Scientist: The target is inorganic pyrophosphatase, the enzyme that splits pyrophosphate into phosphate, and the binder is a 64-residue minibinder.

Target sequence: MNLNKIVAGDDIPNDIYVIIEISSNSSPIKYEVDKKSGMLFVDRFIPTPMFYPCNYGYINHTLSLDGDPLDVLVPSHYPIKSSCVIHCKPIGILNMQDESGDDAKIIAVPKSKICQEYKNINDISDISELLKKQITHFFQNYKTLEKEKWVEIIGWGNCQDAKLEINDAYNRAKKNSIFLNK

Starting binder sequence: GFPEYARILLERLRRYLKRNGGRLSRAEKARIFDDLMDRMEAFERAYEADGSLRPFEEIAAALR

Predicted complex (target, then binder):
Amino acid sequence: MNLNKIVAGDDIPNDIYVIIEISSNSSPIKYEVDKKSGMLFVDRFIPTPMFYPCNYGYINHTLSLDGDPLDVLVPSHYPIKSSCVIHCKPIGILNMQDESGDDAKIIAVPKSKICQEYKNINDISDISELLKKQITHFFQNYKTLEKEKWVEIIGWGNCQDAKLEINDAYNRAKKNSIFLNK
Amino acid sequence: GFPEYARILLERLRRYLKRNGGRLSRAEKARIFDDLMDRMEAFERAYEADGSLRPFEEIAAALR
């Protein structure tokens, strides 16, 4: 598997390719893609008996301020298998803090070509309030049984806020790659 | 070569930001990233001139 060939998007920040790590409704196992091998690794078992409310992954060739690629939640009707790549459009952002500082999760839905259901979903205000509550509930609580881990939800941002964060992380990764020279 | 040393320093920066992120604002983290990037050209020139990694090692130790 050659992860370097997976671009961040065709027209960043308007579309993104999300590499899925954790399927929605899955058991509380924190899977992570190992960037060197492309294999899915188990990072840890999460002791809180809570299921992931959305598919969870990242945008390749991005660099957040915590040094990892930018995280994405993909709400969809069906779980998406780990290691799959799905073409999405950003619709919003969830800002939070945890023991490691500021953290952000992009919210993105599949492009309409993949599923017509999302054709008219373009901003965080277009998804249900119940889904937003389920997402915040999960992140607020999922680390509570782990020592010295915590999460505080700051709030939701709209599609434009998400696009600003995607641009920032994409440009940071480009600046960084100059010195790593593939 | 220099790309390998740059990779090591960036990994230590990542670890530093994760360890200290709770006390650093977003603006402070961005400044630390940018400062490292601005210095990388100078580090590369020093390495090409005489193989010196002393500036890398000093910064890496501070980030530990």
């Amino acid at each position: 598997m050659n992860l370097n060939k997976i671009v961040a998007g065709d027209d960043i920040p308007n579309d993104i390719y999300v590499i899925i790590e954790i399927s929605s409704n899955s058991s509380p196992i924190k899977y992570e893609v190992d960037k060197k091998s492309g294999m899915l690794f188990v990072d840890r078992f999460i002791p809180t008996p809570m299921f992931y409310p959305c598919n969870y992954g990242y945008i390749n060739h991005t660099l957040s301020l915590d040094g990892d690629p930018l995280d994405v939640l993909v709400p969809s009707h069906y779980p998406i298998k780990s290691s799959c790549v799905i073409h999405c459009k950003p619709i919003g952002i969830l800002n939070m803090q945890d023991e490691s500082g500021d953290d952000a999760k992009i919210i993105a839905v599949p492009k309409s070509k993949i599923c017509q259901e999302y054709k008219n979903i373009n901003d965080i205000s277009d998804i249900s309030e119940l889904l937003k509550k389920q997402i915040t509930h999960f992140f607020q609580n999922y680390k509570t049984l782990e020592k010295e881990k915590w999460v505080e939800i700051i709030g939701w941002g709209n599609c434009q806020d998400a696009k600003l964060e995607i641009n920032d992380a994409y440009n940071r990764a480009k600046k960084n790659s100059i010195f790593l020279n593939k | 070569g220099f790309p390998e040393y740059a990779r090591i320093l960036l990994e230590r920066l990542r670890r530093y930001l994760k360890r200290n992120g709770g006390r650093l604002s977003r603006a402070e983290k961005a400044r630390i990233f940018d400062d490292l990037m601005d210095r990388m050209e100078a580090f590369e020139r020093a390495y090409e001139a005489d193989g010196s990694l002393r500036p890398f090692e000093e910064i890496a130790a501070a980030l530990r």

What is the site like?

Colleague: It combines a target helix, from E165 to L180, with nearby K182, the loop from L63 to D68, and the stretch from S100 to D102. All structures and binding effects here are computed, not measured. The starting binder has no reliably predicted position on the target. It is our first parent sequence, meaning the best design so far, on which each round builds.

Scientist: So if I introduce K18Y in the binder's first helix, does predicted binding go down?

Colleague: Yes, it drops, so K18 stays. A flexible, positive side chain becomes a neutral aromatic one. The charge may matter, but neither version docks reliably enough to tell.

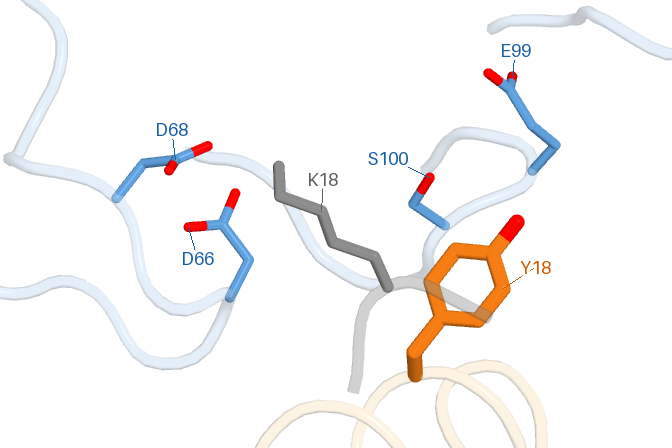
K18Y near target D66, D68, E99 and S100, with the old side chain gray, the new one orange and target residues blue. Dashes in these pictures mark polar contacts in a single prediction; the text follows the consensus of the predictions, so the two can differ.

Scientist: Does E41W, in the second helix, gain or lose affinity compared with the parent sequence?

Colleague: It loses predicted affinity and is set aside. Tryptophan replaces a negative charge with a bulky ring system, but there are no trustworthy contacts to explain the loss.

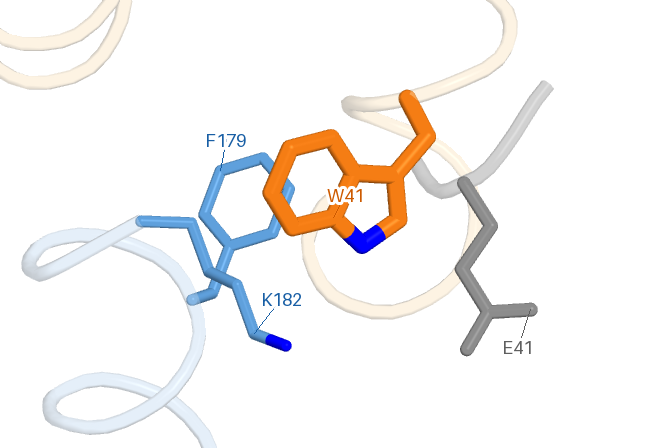
E41W with target F179 and K182.

Scientist: Can F33D, on the same helix, out-bind the parent sequence in the predictions?

Colleague: No, it falls short. Aspartate removes a hydrophobic ring and generally suits helices poorly. Either could contribute, though the binder's placement remains uncertain.

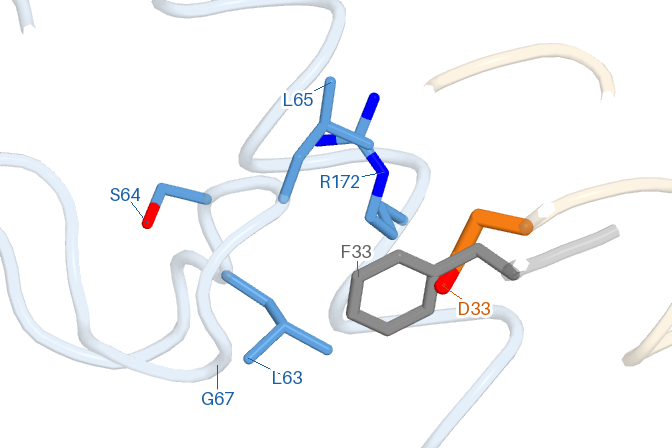
F33D with target L63, S64, L65, G67 and R172.

Scientist: If I introduce K29F, one turn earlier, does modelled binding go down?

Colleague: Yes, it drops. Trading lysine's charge for a hydrophobic ring produces no dependable docking, so the cause is unclear.

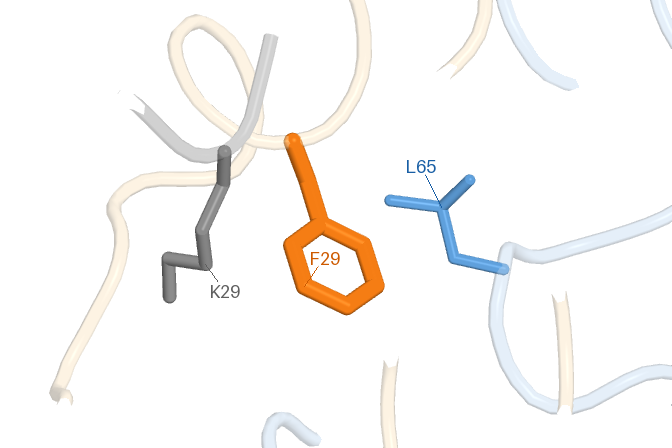
K29F beside target L65, with the old binder laid onto the new pose.

Scientist: Explain whether L17I, in the first helix, gains or loses affinity.

Colleague: Neither; predicted affinity is about the same. This variant can be placed on the target, but I17 only grazes target L65 and D66. Rearranging the branches of a hydrophobic side chain plausibly adds little there, and the parent sequence keeps L17.

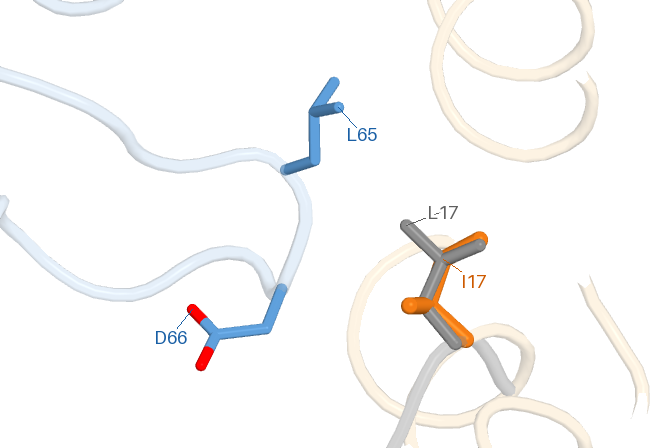
L17I with target L65 and D66.

Scientist: Back on the second helix, is K29L expected to out-bind the parent sequence?

Colleague: No, it falls short. Leucine favors helices and is smaller than phenylalanine, so ring bulk alone seems unlikely to explain both losses at this position. There is no firm binding geometry to check that against.

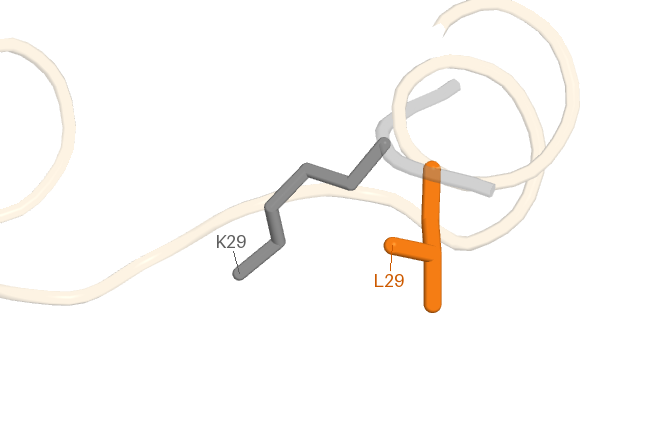
K29L, with the old binder overlaid on the new pose and no target residue close enough to draw.

Scientist: And if I reverse that charge with K29D, does predicted binding go down?

Colleague: Yes, it drops, again without a settled placement. An acidic residue fares poorly here as the hydrophobic ones do, which suggests that lysine itself supplies something useful.

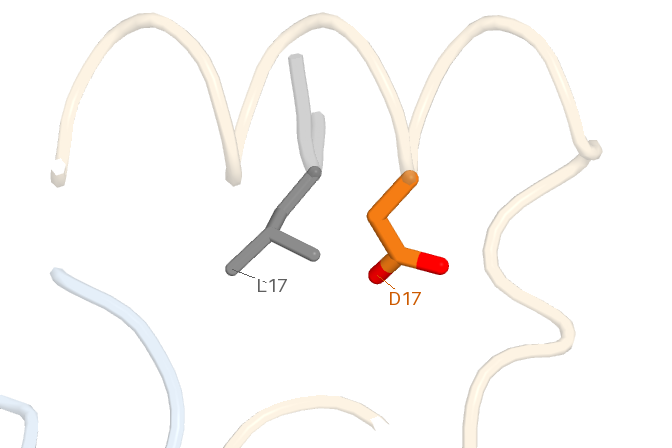
L17D, with the old binder overlaid on the new pose and no target residue close enough to draw.

Scientist: Taking the aspartate substitutions in their proper order, L17D in the first helix comes just before K29D. Does it gain or lose affinity?

Colleague: It loses predicted affinity. Aspartate puts a charge where leucine may support hydrophobic packing, though no reliable contacts confirm that. K29D then follows on the same unchanged parent sequence, and neither is carried forward.

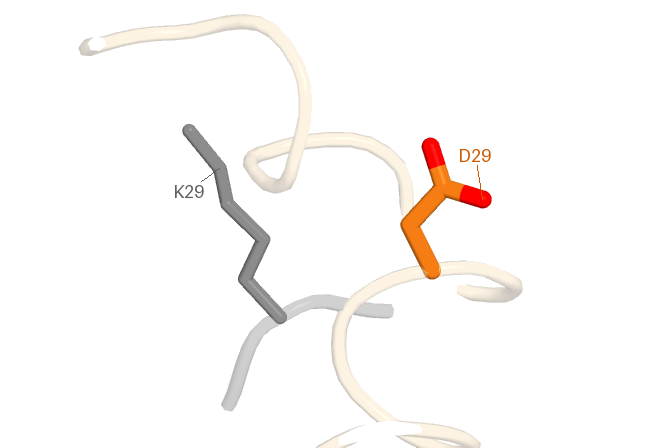
K29D, with the old binder superimposed on the new pose and no target residue near enough to show.

Scientist: Can A30L, in the second helix, out-bind the parent sequence?

Colleague: No, it is predicted to fall short. Leucine adds hydrophobic bulk where alanine has only a methyl group. Crowding is possible, but with the docking unresolved that is a guess.

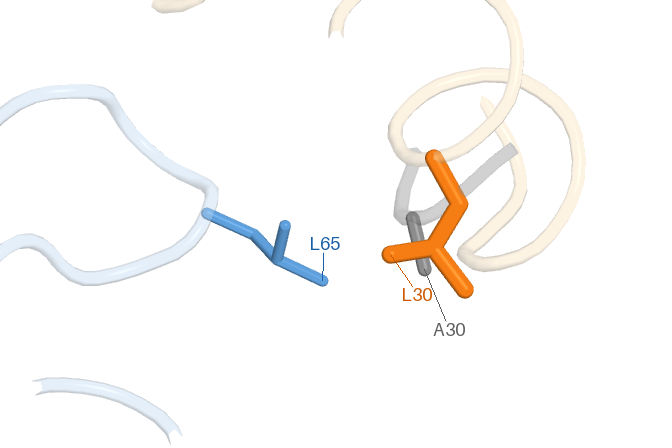
A30L beside target L65.

Scientist: If I introduce K29Y next door, does computed binding go down?

Colleague: Yes, it drops, and the placement stays uncertain. Tyrosine offers both a ring and a hydroxyl, yet like phenylalanine, leucine and aspartate, it lacks lysine's long reach to a positive charge. That shared loss is the simplest inference.

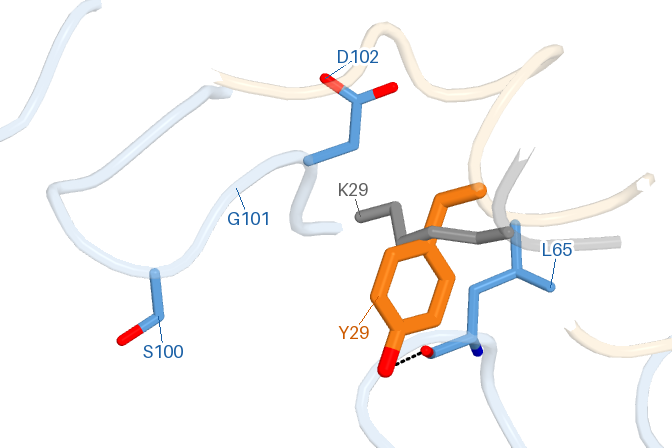
K29Y with target L65, S100, G101 and D102.

Scientist: Does A6Y, early in the first helix, gain or lose affinity against the parent sequence?

Colleague: Neither; modelled affinity is roughly conserved. The variant does take up a defined position, with Y6 lying against target N176, F179 and L180 and hydrogen bonding to N176. Those contacts look suitable and don't explain the lack of a gain. A6 stays.

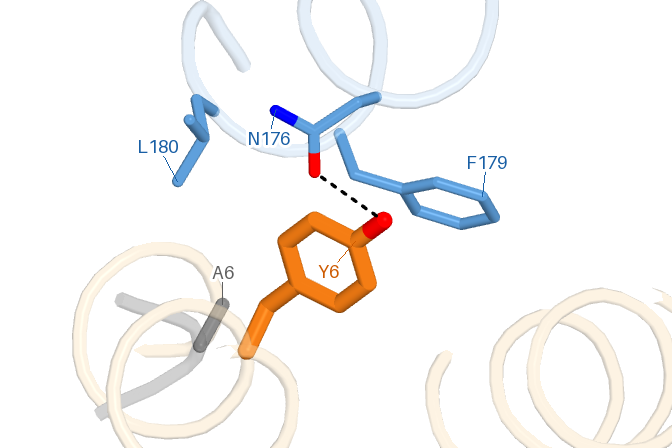
A6Y with target N176, F179 and L180.

Scientist: Can L17V, farther along that helix, out-bind the parent sequence?

Colleague: No, it falls short in the predictions, with no dependable docking. Valine and aspartate both lose while isoleucine ties, so this position may need a hydrophobic side chain of about leucine's size.

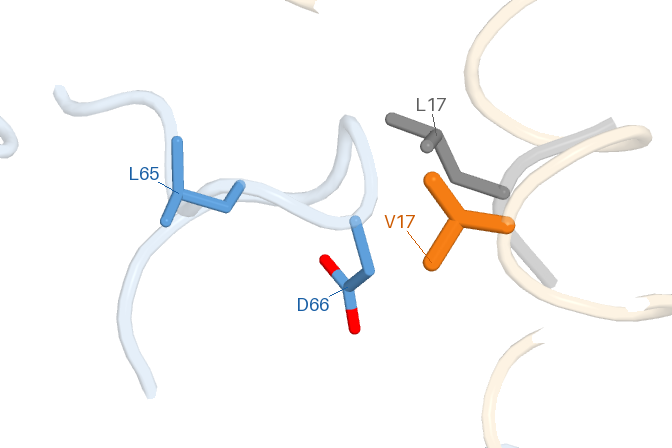
L17V with target L65 and D66.

Scientist: So if I introduce R14Y, also in the first helix, does predicted binding go down?

Colleague: No, it goes up. With arginine there is no reliable placement, whereas Y14 rests against target L63 and G67 and hydrogen bonds to target N176. It thus links the target's loop and helix, probably helped by a rigid ring that packs while presenting a polar tip. R14Y enters the parent sequence.

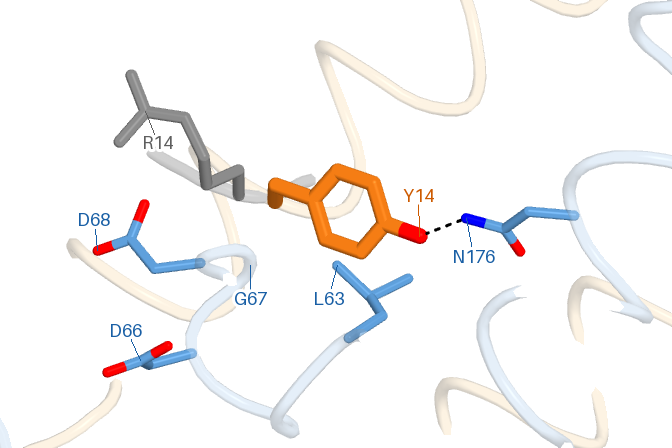
R14Y with target L63, D66, G67, D68 and N176.

Scientist: Explain whether M37Y, in the second helix, gains or loses affinity compared with this new parent sequence.

Colleague: It gains a great deal of predicted affinity. M37 touches target K175 and F179. Y37 keeps those contacts, extends its packing to R172 and N176, and hydrogen bonds to N176 and the backbone of R172. An aromatic ring with a hydroxyl seems well suited to this partly hydrophobic, partly polar helix face.

The rest of the interface shifts too. Binder R7 now meets target L180, and binder R26 packs against target D102 while losing a close approach to the like-charged target R172. Binder Y14 gives up its L63 contact and N176 hydrogen bond, and bonds to target D68 instead. The gain may reflect this whole rearrangement. M37Y is carried forward.

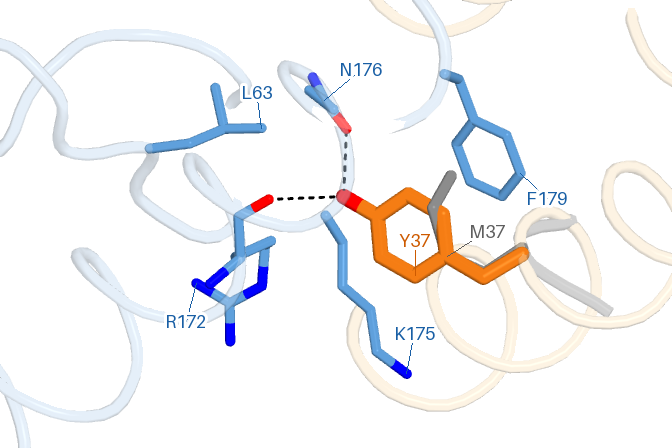
M37Y with target L63, R172, K175, N176 and F179.

Scientist: Can F33H, one turn earlier, out-bind the parent sequence carrying both tyrosines?

Colleague: Yes, the prediction is that it can. F33 contacts target L63, L65 and R172, and the smaller, more polar H33 retains L65 and R172. Elsewhere, binder F2 reaches target K182. Binder Y14 packs against target D66 and recovers its hydrogen bond to N176 in place of the one to D68. Binder Y37 loses both its packing and its backbone hydrogen bond with target R172.

With such mixed changes, no single contact explains the gain. Histidine may keep a useful flat ring while letting the helices settle differently. Aspartate, which loses here, has no ring, although that round uses a different parent sequence. F33H is kept.

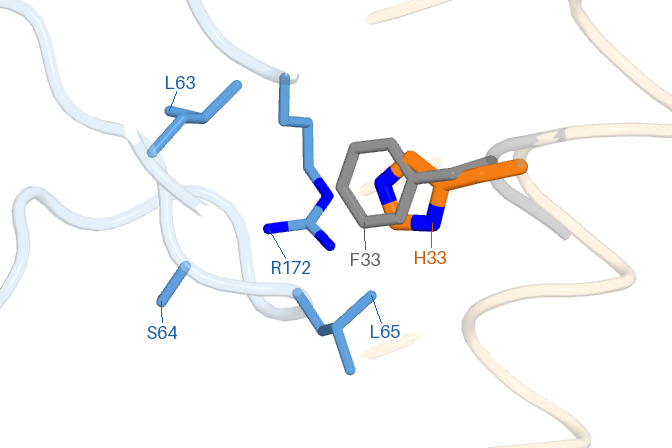
F33H with target L63, S64, L65 and R172.

Scientist: If I introduce R7K in the first helix, does predicted binding go down?

Colleague: No, it holds about steady. Both side chains lie against target L180, presumably through the hydrocarbon stretch they have in common. The parent sequence keeps R7.

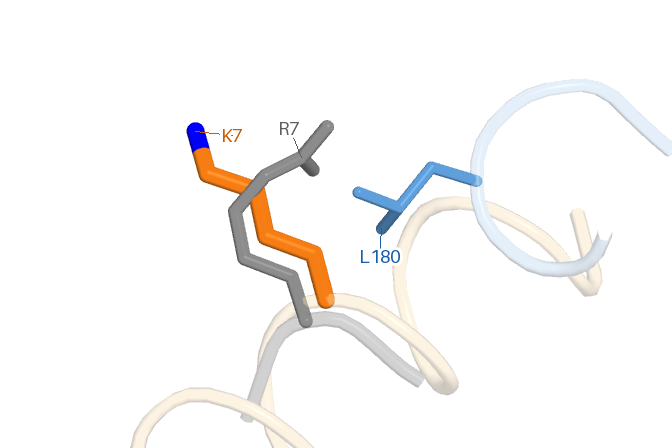
R7K beside target L180.

Scientist: Which design comes out best overall?

Colleague: The one combining R14Y, M37Y and F33H. It is predicted to bind far better than the start, and its interface is modelled with confidence.

Final binder sequence: GFPEYARILLERLYRYLKRNGGRLSRAEKARIHDDLYDRMEAFERAYEADGSLRPFEEIAAALR

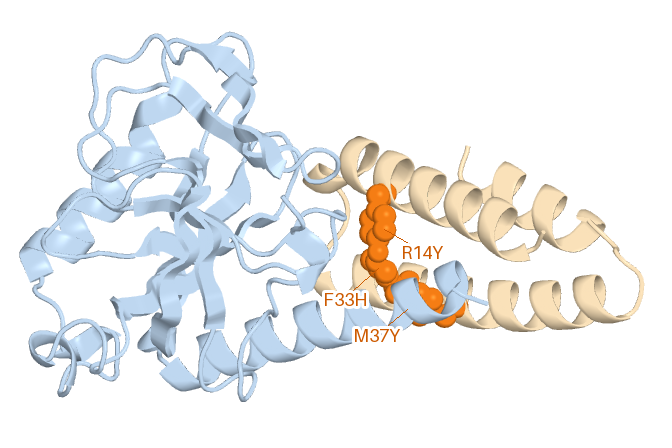
The whole final complex, with the target pale blue, the binder pale orange and the side chains that differ from the start as orange spheres.

Scientist: What does this target want from a binder?

Colleague: The predictions favor rings with polar groups at the heart of the interface. Tyrosine at binder position 14 covers target L63, D66 and G67, tyrosine at 37 lies against target K175 and F179, and both hydrogen bond to target N176. With those in place, histidine is preferred to phenylalanine at 33, beside target L65 and R172. Binder F2, P3, A6, R7, L10 and M40 cover the hydrophobic patch at target F179 and L180, with lysine about as good as arginine at 7.

Around that center, the model favors complementary charges. Binder K18, R26 and K29 form salt bridges with target D68, E165 and D66, respectively, while binder E41 and E44 pair with target K175 and K182. These pairings may explain the losses at 18, 29 and 41, although those substitutions are made on a parent sequence with no settled placement.

The predictions therefore argue against trading those charges for aromatic or hydrophobic bulk, and against aspartate at 17, 29 or 33. They favor keeping alanine over leucine at 30, and a leucine-sized hydrophobic side chain at 17.